Scientist: What surface does this antibody Fv cover on UPF2, the Arabidopsis thaliana regulator of nonsense transcripts?

Target: RLLQRLPGCVSRDLIDQLTVEYCYLNSKTNRKKLVKALFNVPRTSLELLAYYSRMVATLASCMKDIPSMLVQMLEDEFNSLVHKKDQMNIETKIRNIRFIGELCKFKIVPAGLVFSCLKACLDEFTHHNIDVACNLLETCGRFLYRSPETTLRMTNMLDILMRLKNVKNLDPRQSTLVENAYYLCKP

Starting design: VH: EVQLVQSGAEVKKPGASVKVSCKASGYTFTSYYIHWVRQAPGQGLEWIGWIDPYSGGTKYNEKFKGRATLTADTSTSTAYLELSSLRSEDTAVYYCARDRFGGSHWFDYWGQGTLVTVSS VL: DIVMTQSPDSLAVSLGERATINCKSSQSVLSSSNNKNALAWYQQKPGQPPKLLIYWASTREEGVPDRFSGSGSGTDFTLTISSLQAEDVAVYYCQQYWDTPTFGQGTKVEIK

Folding the sequences together gives this model.
């Protein structure tokens, strides 16, 4: 019942109100249902990811299994799809990586997972993985670049990305996408 | 709760067509591929193809290309398999199955199965 | 297509004893990108659809008893039932998902 309201939470106030109401339904079964509902966000509703990530971050201090279950599902999804080339729905990959990036900004996903995802995309620099890497950088790249503990590693990854763009002869759309992501992270 | 509920058993003559439905509930229908897998009596599992309900995109096992048609109706959250030019060797239980991660090609939920019998 | 071959075709094991099922793929299903094997195991009881047991070759699906374990890498994989129970009588299938999904021919497990 409360979970049917998740798609309507298009503001900070709306997601915060639902989060408060959800606290009164705290059981293991209800926590699993919440995680599955958050994970199944529609591919067309990427604007909800920041609000869903806010809800997870709010609940994390008292319901440790919510963030751990969601992060595990997202990591499993990434690993299932990363080697799938043009046979895969790119929209699912984009939803996945943007959710990982939003959760990183809320400190639910550790930076190590983000760097692992980025490395996998750079190691296998396919048409889909370029879009995935750029979407990850657009979501949380500047956040990691500005954080002292991750600045050096993010800088190294951005340099590798630009070298690959210059070597791999990308089409104009993807070349621009890479440049935009790079300069968004390093102003 | 994720559920895939299939249409009932069918008896068909050789040369006819059959259309099996698979109604999904408990999740966002357009977020996951639906696969079709069949199992002839006493035999193993054979993959037929998948449909992405979001885009309508499909892929088929070459064995069934030209005879199998996968469709989806997002307004009813229902996937369909249509198999034409039926032969006796098409007698099997036909399953729909949900792709775990939207194209990962392993299946976390299966329908109950639909027996299709092709006989003279 | 990647051909999946199971052995044995059938297996009789005493209650409480170890059952071992092997699965071999015609080519590697190991992803160098993430070092994960794209291999699943399913259990199918008579009159029922298959049920997912194991994915990534060794990761148990939620709700699957600890007595089920998977191992192996590349082309050679094993499903082990450490202490066979009466409810484990079924046909077991391996399935690769590196590419177009294909299944092993199945292994029937019975009580001796």
């Amino acid at each position: 019942r409360l979970l049917q309201r998740l798609p309507g939470c298009v503001s900070r106030d709306l997601i915060d109100q639902l989060t408060v109401e959800y606290c009164y339904l705290n059981s293991k079964t209800n926590r699993k249902k919440l995680v599955k509902a958050l994970f199944n966000v529609p591919r067309t509703s990427l604007e909800l990811l920041a609000y869903y990530s806010r809800m997870v971050a709010t609940l994390a201090s008292c319901m440790k299994d919510i963030p751990s279950m969601l992060v595990q599902m997202l990591e499993d999804e990434f690993n299932s799809l990363v080697h799938k080339k043009d046979q895969m729905n790119i929209e699912t990959k984009i939803r996945n990586i943007r959710f990982i990036g939003e959760l990183c900004k809320f400190k639910i996903v550790p930076a190590g997972l983000v760097f692992s995802c980025l490395k996998a995309c750079l190691d296998e620099f396919t048409h889909h993985n370029i879009d995935v890497a750029c979407n990850l950088l657009e979501t949380c790249g500047r956040f990691l670049y500005r954080s002292p503990e991750t600045t050096l590693r993010m800088t190294n990854m951005l340099d590798i990305l630009m070298r690959l763009k210059n070597v791999k002869n990308l089409d104009p759309r993807q070349s621009t996408l890479v440049e935009n992501a790079y300069y968004l992270c390093k102003p | 709760e994720v559920q895939l509920v299939q249409s009932g058993a069918e008896v068909k003559k050789p040369g006819a067509s059959v259309k099996v439905s698979c109604k999904a509930s408990g999740y966002t229908f357009t977020s996951y591929y639906i696969h079709w897998v069949r199992q002839a009596p006493g035999q193993g599992l054979e993959w037929i193809g998948w449909i992405d309900p979001y885009s309508g995109g499909t892929k088929y096992n070459e064995k069934f290309k030209g005879r199998a048609t996968l469709t989806a109706d997002t307004s009813t959250s229902t996937a369909y398999l249509e198999l034409s030019s039926l032969r006796s060797e098409d007698t099997a239980v036909y399953y729909c199955a949900r792709d775990r991660f939207g194209g990962s090609h392993w299946f976390d939920y299966w329908g109950q199965g639909t027996l299709v019998t092709v006989s003279s | 297509d990647i051909v999946m071959t199971q052995s044995p075709d059938s297996l009789a094991v005493s209650l409480g004893e170890r059952a071992t099922i092997n699965c071999k793929s015609s080519q590697s299903v190991l992803s160098s990108s993430n070092n994960k094997n794209a291999l699943a195991w399913y259990q199918q009881k008579p009159g029922q659809p298959p049920k997912l047991l194991i994915y990534w070759a060794s990761t148990r699906e939620e709700g699957v008893p600890d007595r089920f374990s998977g191992s192996g890498s590349g082309t050679d994989f094993t499903l082990t039932i450490s202490s066979l129970q009466a409810e484990d009588v079924a046909v077991y299938y391996c399935q690769q998902y590196w590419d177009t999904p294909t299944f092993g021919q199945g292994t029937k497990v019975e009580i001796k």

Colleague: A patch of helices and adjoining loops. All structures and outcomes here are computed predictions, untested by experiment. Numbering runs sequentially along each chain.

Scientist: Is binding worse or better with heavy-chain H105M, in CDR-H3?

Colleague: The starting design has no reliable pose, so the histidine's contacts are unknown. Predicted binding is probably worse, and the start remains the parent. The mutant cannot be placed reliably either, leaving the cause unclear.

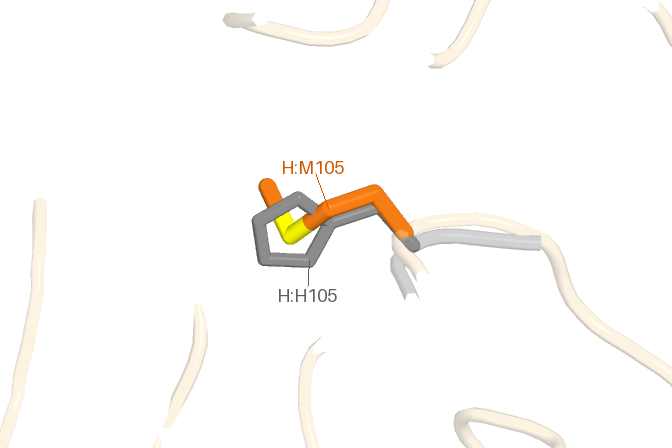
Heavy-chain H105M, old binder overlaid on the new pose, with the old side chain gray, the new orange, and no target residue (otherwise blue) near enough to draw. Throughout, dashed lines are the polar contacts of just the one model drawn; the text follows the consensus of the predictions, so the two can differ.

Scientist: Does heavy-chain T28L, in CDR-H1, help or hurt?

Colleague: The threonine's contacts are likewise unknown. The substitution is predicted to help greatly, and this mutant becomes the parent. A pose emerges, though leucine only grazes target N40, too little to explain the gain.

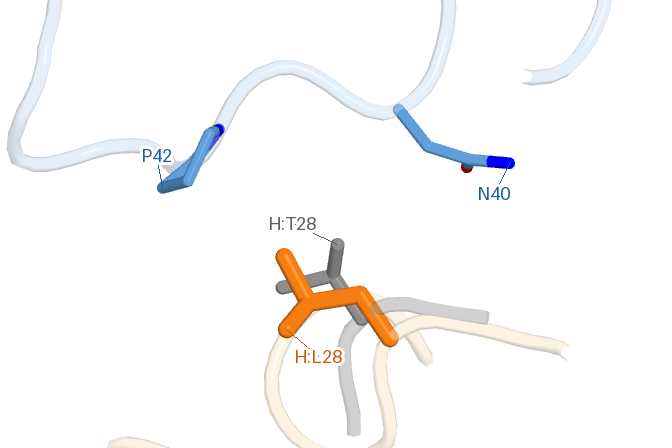
Heavy-chain T28L with target N40 and P42.

Scientist: By your best estimate, does heavy-chain S104D strengthen, weaken or preserve binding?

Colleague: This CDR-H3 serine has a backbone hydrogen bond to target K84. Aspartate weakens predicted binding severely, and no dependable pose remains. Its charge or shape may disturb the loop.

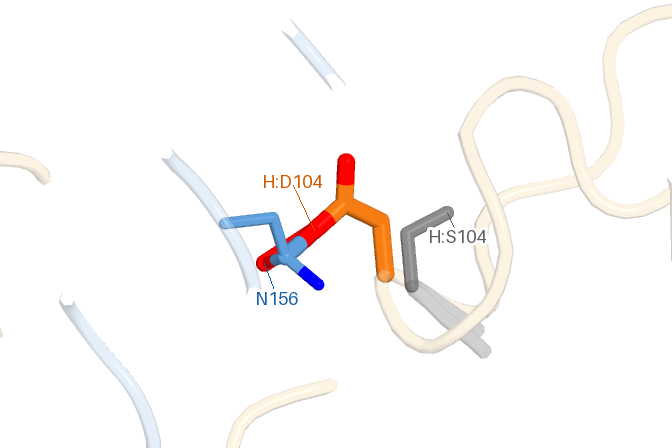
Heavy-chain S104D with target N156, old binder overlaid on the new pose.

Scientist: Would you class light-chain N34A as affinity-enhancing, affinity-reducing or neutral?

Colleague: This CDR-L1 asparagine rests against target N79. The mutant is probably affinity-reducing, as modelled. Alanine still meets N79, and CDR-H3 gains packing against target M73 and S80, so the contacts don't explain it.

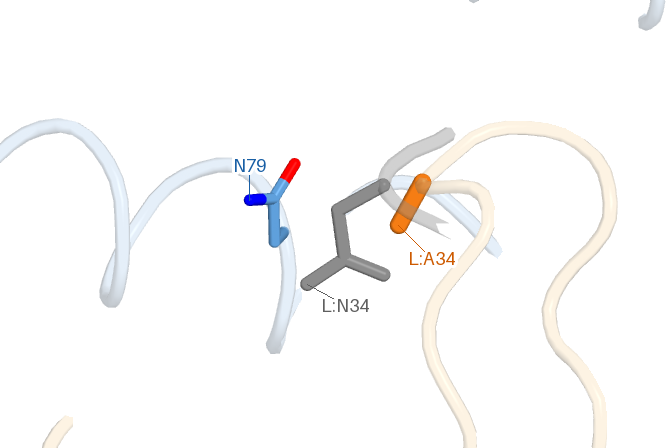
Light-chain N34A with target N79.

Scientist: Would heavy-chain G102E hurt the binder's grip?

Colleague: This CDR-H3 glycine brushes target L81, N89 and T92. Yes, predicted binding is far weaker. Glutamate forms salt bridges with target R43 and R95 and a hydrogen bond to T92, but the backbone bonds from heavy-chain T30 to target R43 and heavy-chain S104 to target K84 disappear. Accommodating it may displace the loops.

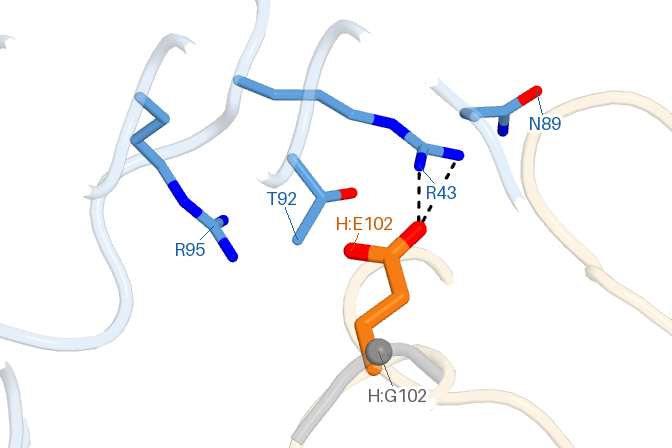
Heavy-chain G102E with target R43, N89, T92 and R95.

Scientist: Does heavy-chain G102Q, replacing that same lightly touching glycine, do anything at all?

Colleague: It probably weakens predicted binding, despite hydrogen bonds to target R43 and T92. Both mutants suggest that glycine's smallness or flexibility matters, and the parent keeps it.

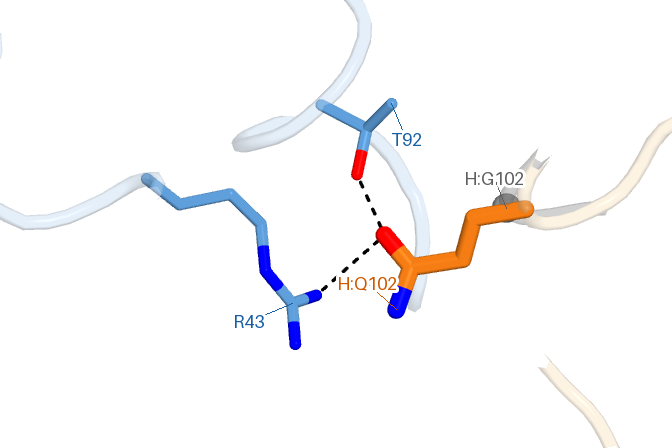
Heavy-chain G102Q with target R43 and T92.

Scientist: Is binding worse or better with light-chain A38Y?

Colleague: This CDR-L1 alanine makes no consistent target contact. Predicted binding is better, and the substitution joins heavy-chain T28L in the parent. Tyrosine hydrogen-bonds to the backbone of target N79 and lies against N79 and H83, while light-chain S31 also gains packing on that histidine. The ring seems to span a gap that alanine cannot.

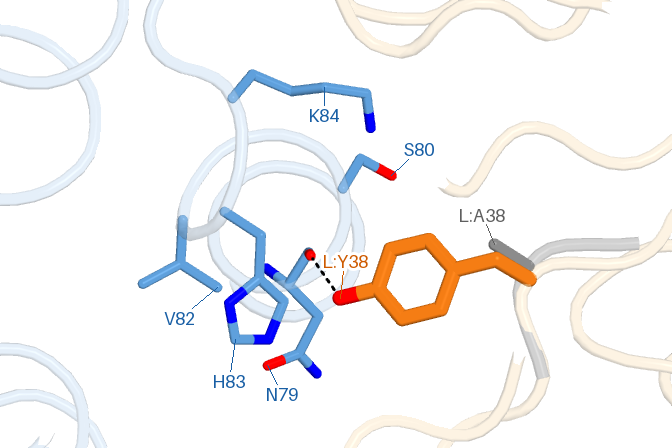
Light-chain A38Y with target N79, S80, V82, H83 and K84.

Scientist: Does heavy-chain S31D help or hurt?

Colleague: This CDR-H1 serine just reaches target R95. Neither: computed binding is about the same, so serine stays. Aspartate forms salt bridges with target R43 and R95, but heavy-chain D52 loses its own bridge to that R43, perhaps cancelling the gain.

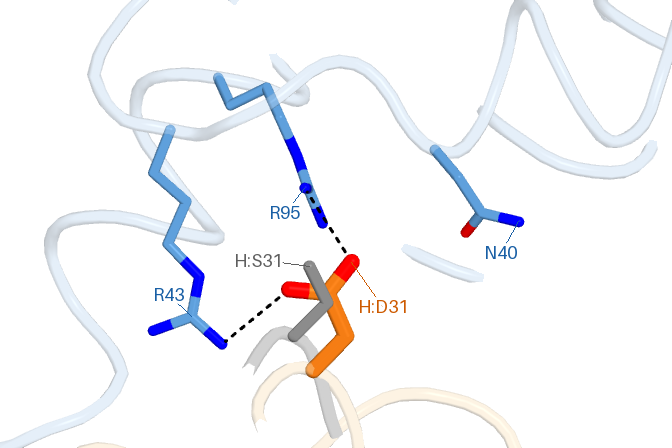
Heavy-chain S31D with target N40, R43 and R95.

Scientist: What is your estimate for heavy-chain S31Y, replacing the same serine near target R95?

Colleague: It roughly preserves predicted binding and is not kept. Tyrosine sits against target N40 and V41 and bonds to the V41 backbone. Losses may offset this, including heavy-chain Y32 against target N40 and, again, the heavy-chain D52 salt bridge.

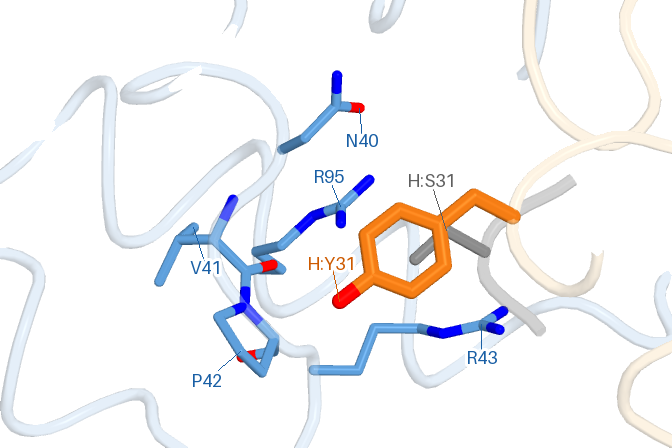
Heavy-chain S31Y with target N40, V41, P42, R43 and R95.

Scientist: How would you classify heavy-chain S31N at that scarcely engaged serine?

Colleague: Neutral, as modelled, so the parent stands. Asparagine hydrogen-bonds to target R95 and the backbones of N40 and V41. Those bonds may only repay the cost of shedding water.

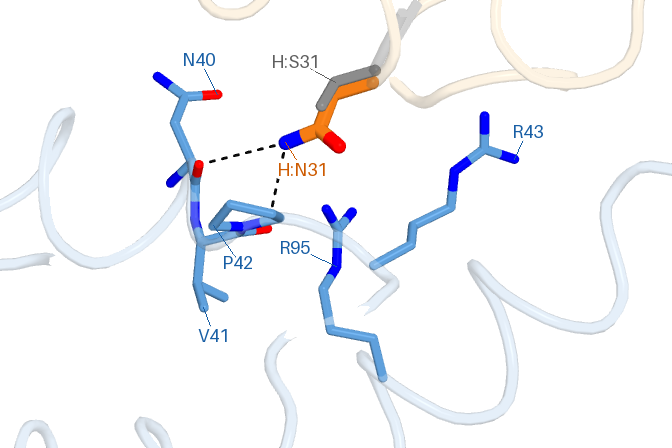
Heavy-chain S31N with target N40, V41, P42, R43 and R95.

Scientist: Would heavy-chain S31E, again replacing the serine beside target R95, hurt the grip?

Colleague: No, it slightly improves predicted binding, and this mutant becomes the parent. Glutamate forms salt bridges with target R43 and R95, bonds to the R43 backbone and leans on P42. Being longer than aspartate, it may reach both arginines without disrupting the heavy-chain D52 bridge.

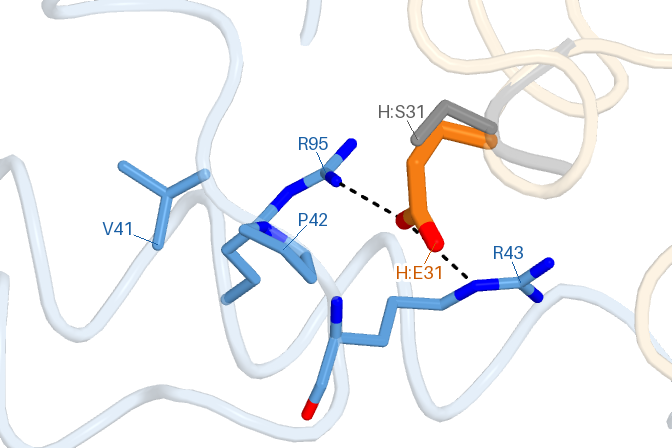
Heavy-chain S31E with target V41, P42, R43 and R95.

Scientist: Does light-chain N34H do anything to binding?

Colleague: In this parent, the asparagine both packs against and hydrogen-bonds to target N79. Yes, histidine weakens predicted binding. It still touches N79 but bonds to its backbone. Light-chain Y38 loses its packing there, and light-chain S31 and S33 lose hydrogen bonds to target H83, suggesting that the bulkier ring shifts CDR-L1.

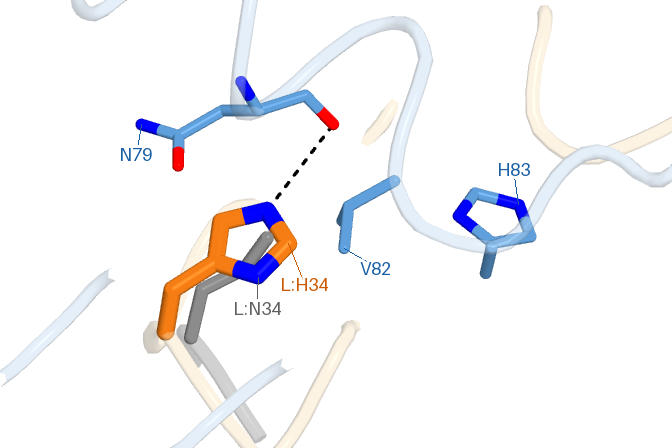
Light-chain N34H with target N79, V82 and H83.

Scientist: Is binding worse or better with heavy-chain D52I?

Colleague: This CDR-H2 aspartate forms a salt bridge with target R43. Predicted binding is slightly worse. Isoleucine gives up the bridge but packs against target M88, a hydrophobic contact that may partly compensate.

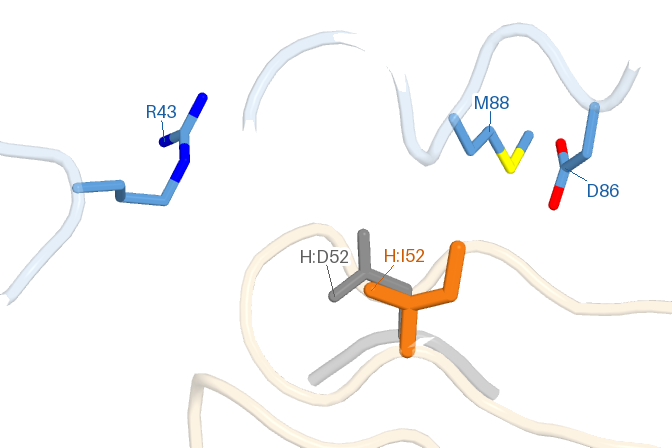
Heavy-chain D52I with target R43, D86 and M88.

Scientist: Does heavy-chain F101R help or hurt?

Colleague: This CDR-H3 phenylalanine nestles against target F39, D76 and E77. The substitution is predicted to hurt. Arginine still contacts F39 and forms a salt bridge with E77, but brings positive charge near target R95, while CDR-H1 loses contacts. Repulsion and the missing ring may outweigh the bridge.

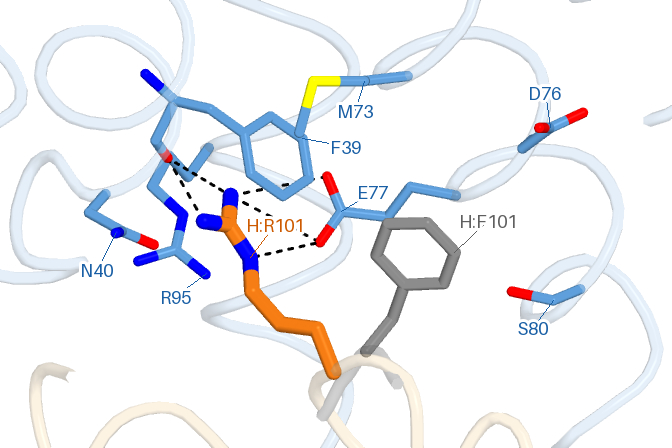
Heavy-chain F101R with target residues including F39, D76, E77 and R95.

Scientist: Which design ranks best overall?

Colleague: Heavy-chain T28L+S31E with light-chain A38Y, predicted to bind far better than the start, with a confidently modelled interface.

Final design: VH: EVQLVQSGAEVKKPGASVKVSCKASGYLFTEYYIHWVRQAPGQGLEWIGWIDPYSGGTKYNEKFKGRATLTADTSTSTAYLELSSLRSEDTAVYYCARDRFGGSHWFDYWGQGTLVTVSS VL: DIVMTQSPDSLAVSLGERATINCKSSQSVLSSSNNKNYLAWYQQKPGQPPKLLIYWASTREEGVPDRFSGSGSGTDFTLTISSLQAEDVAVYYCQQYWDTPTFGQGTKVEIK

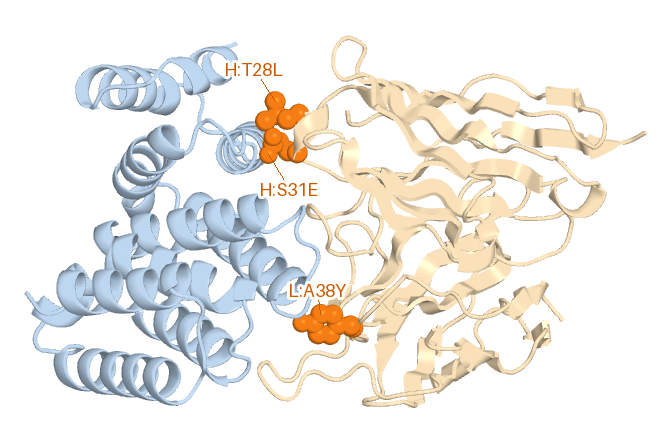
The final complex, target pale blue and binder pale orange, with side chains that differ from the start as orange spheres.

Scientist: What does this target want from a binder?

Colleague: Around the target's N40–T44 loop, the predictions favor leucine at heavy-chain 28 and well-placed acids: heavy-chain E31 for target R43 and R95, and heavy-chain D52 for target R43. They favor aromatic rings at heavy-chain 101, against target F39, D76 and E77, and at light-chain 38, against target N79 and H83, with asparagine alongside at light-chain 34. Heavy-chain G102 and S104 are best kept, preserving the backbone bond to target K84.

They disfavor acids at those two CDR-H3 positions and arginine at heavy-chain 101, near target R95. A new salt bridge seems to pay only when the surrounding bonds survive.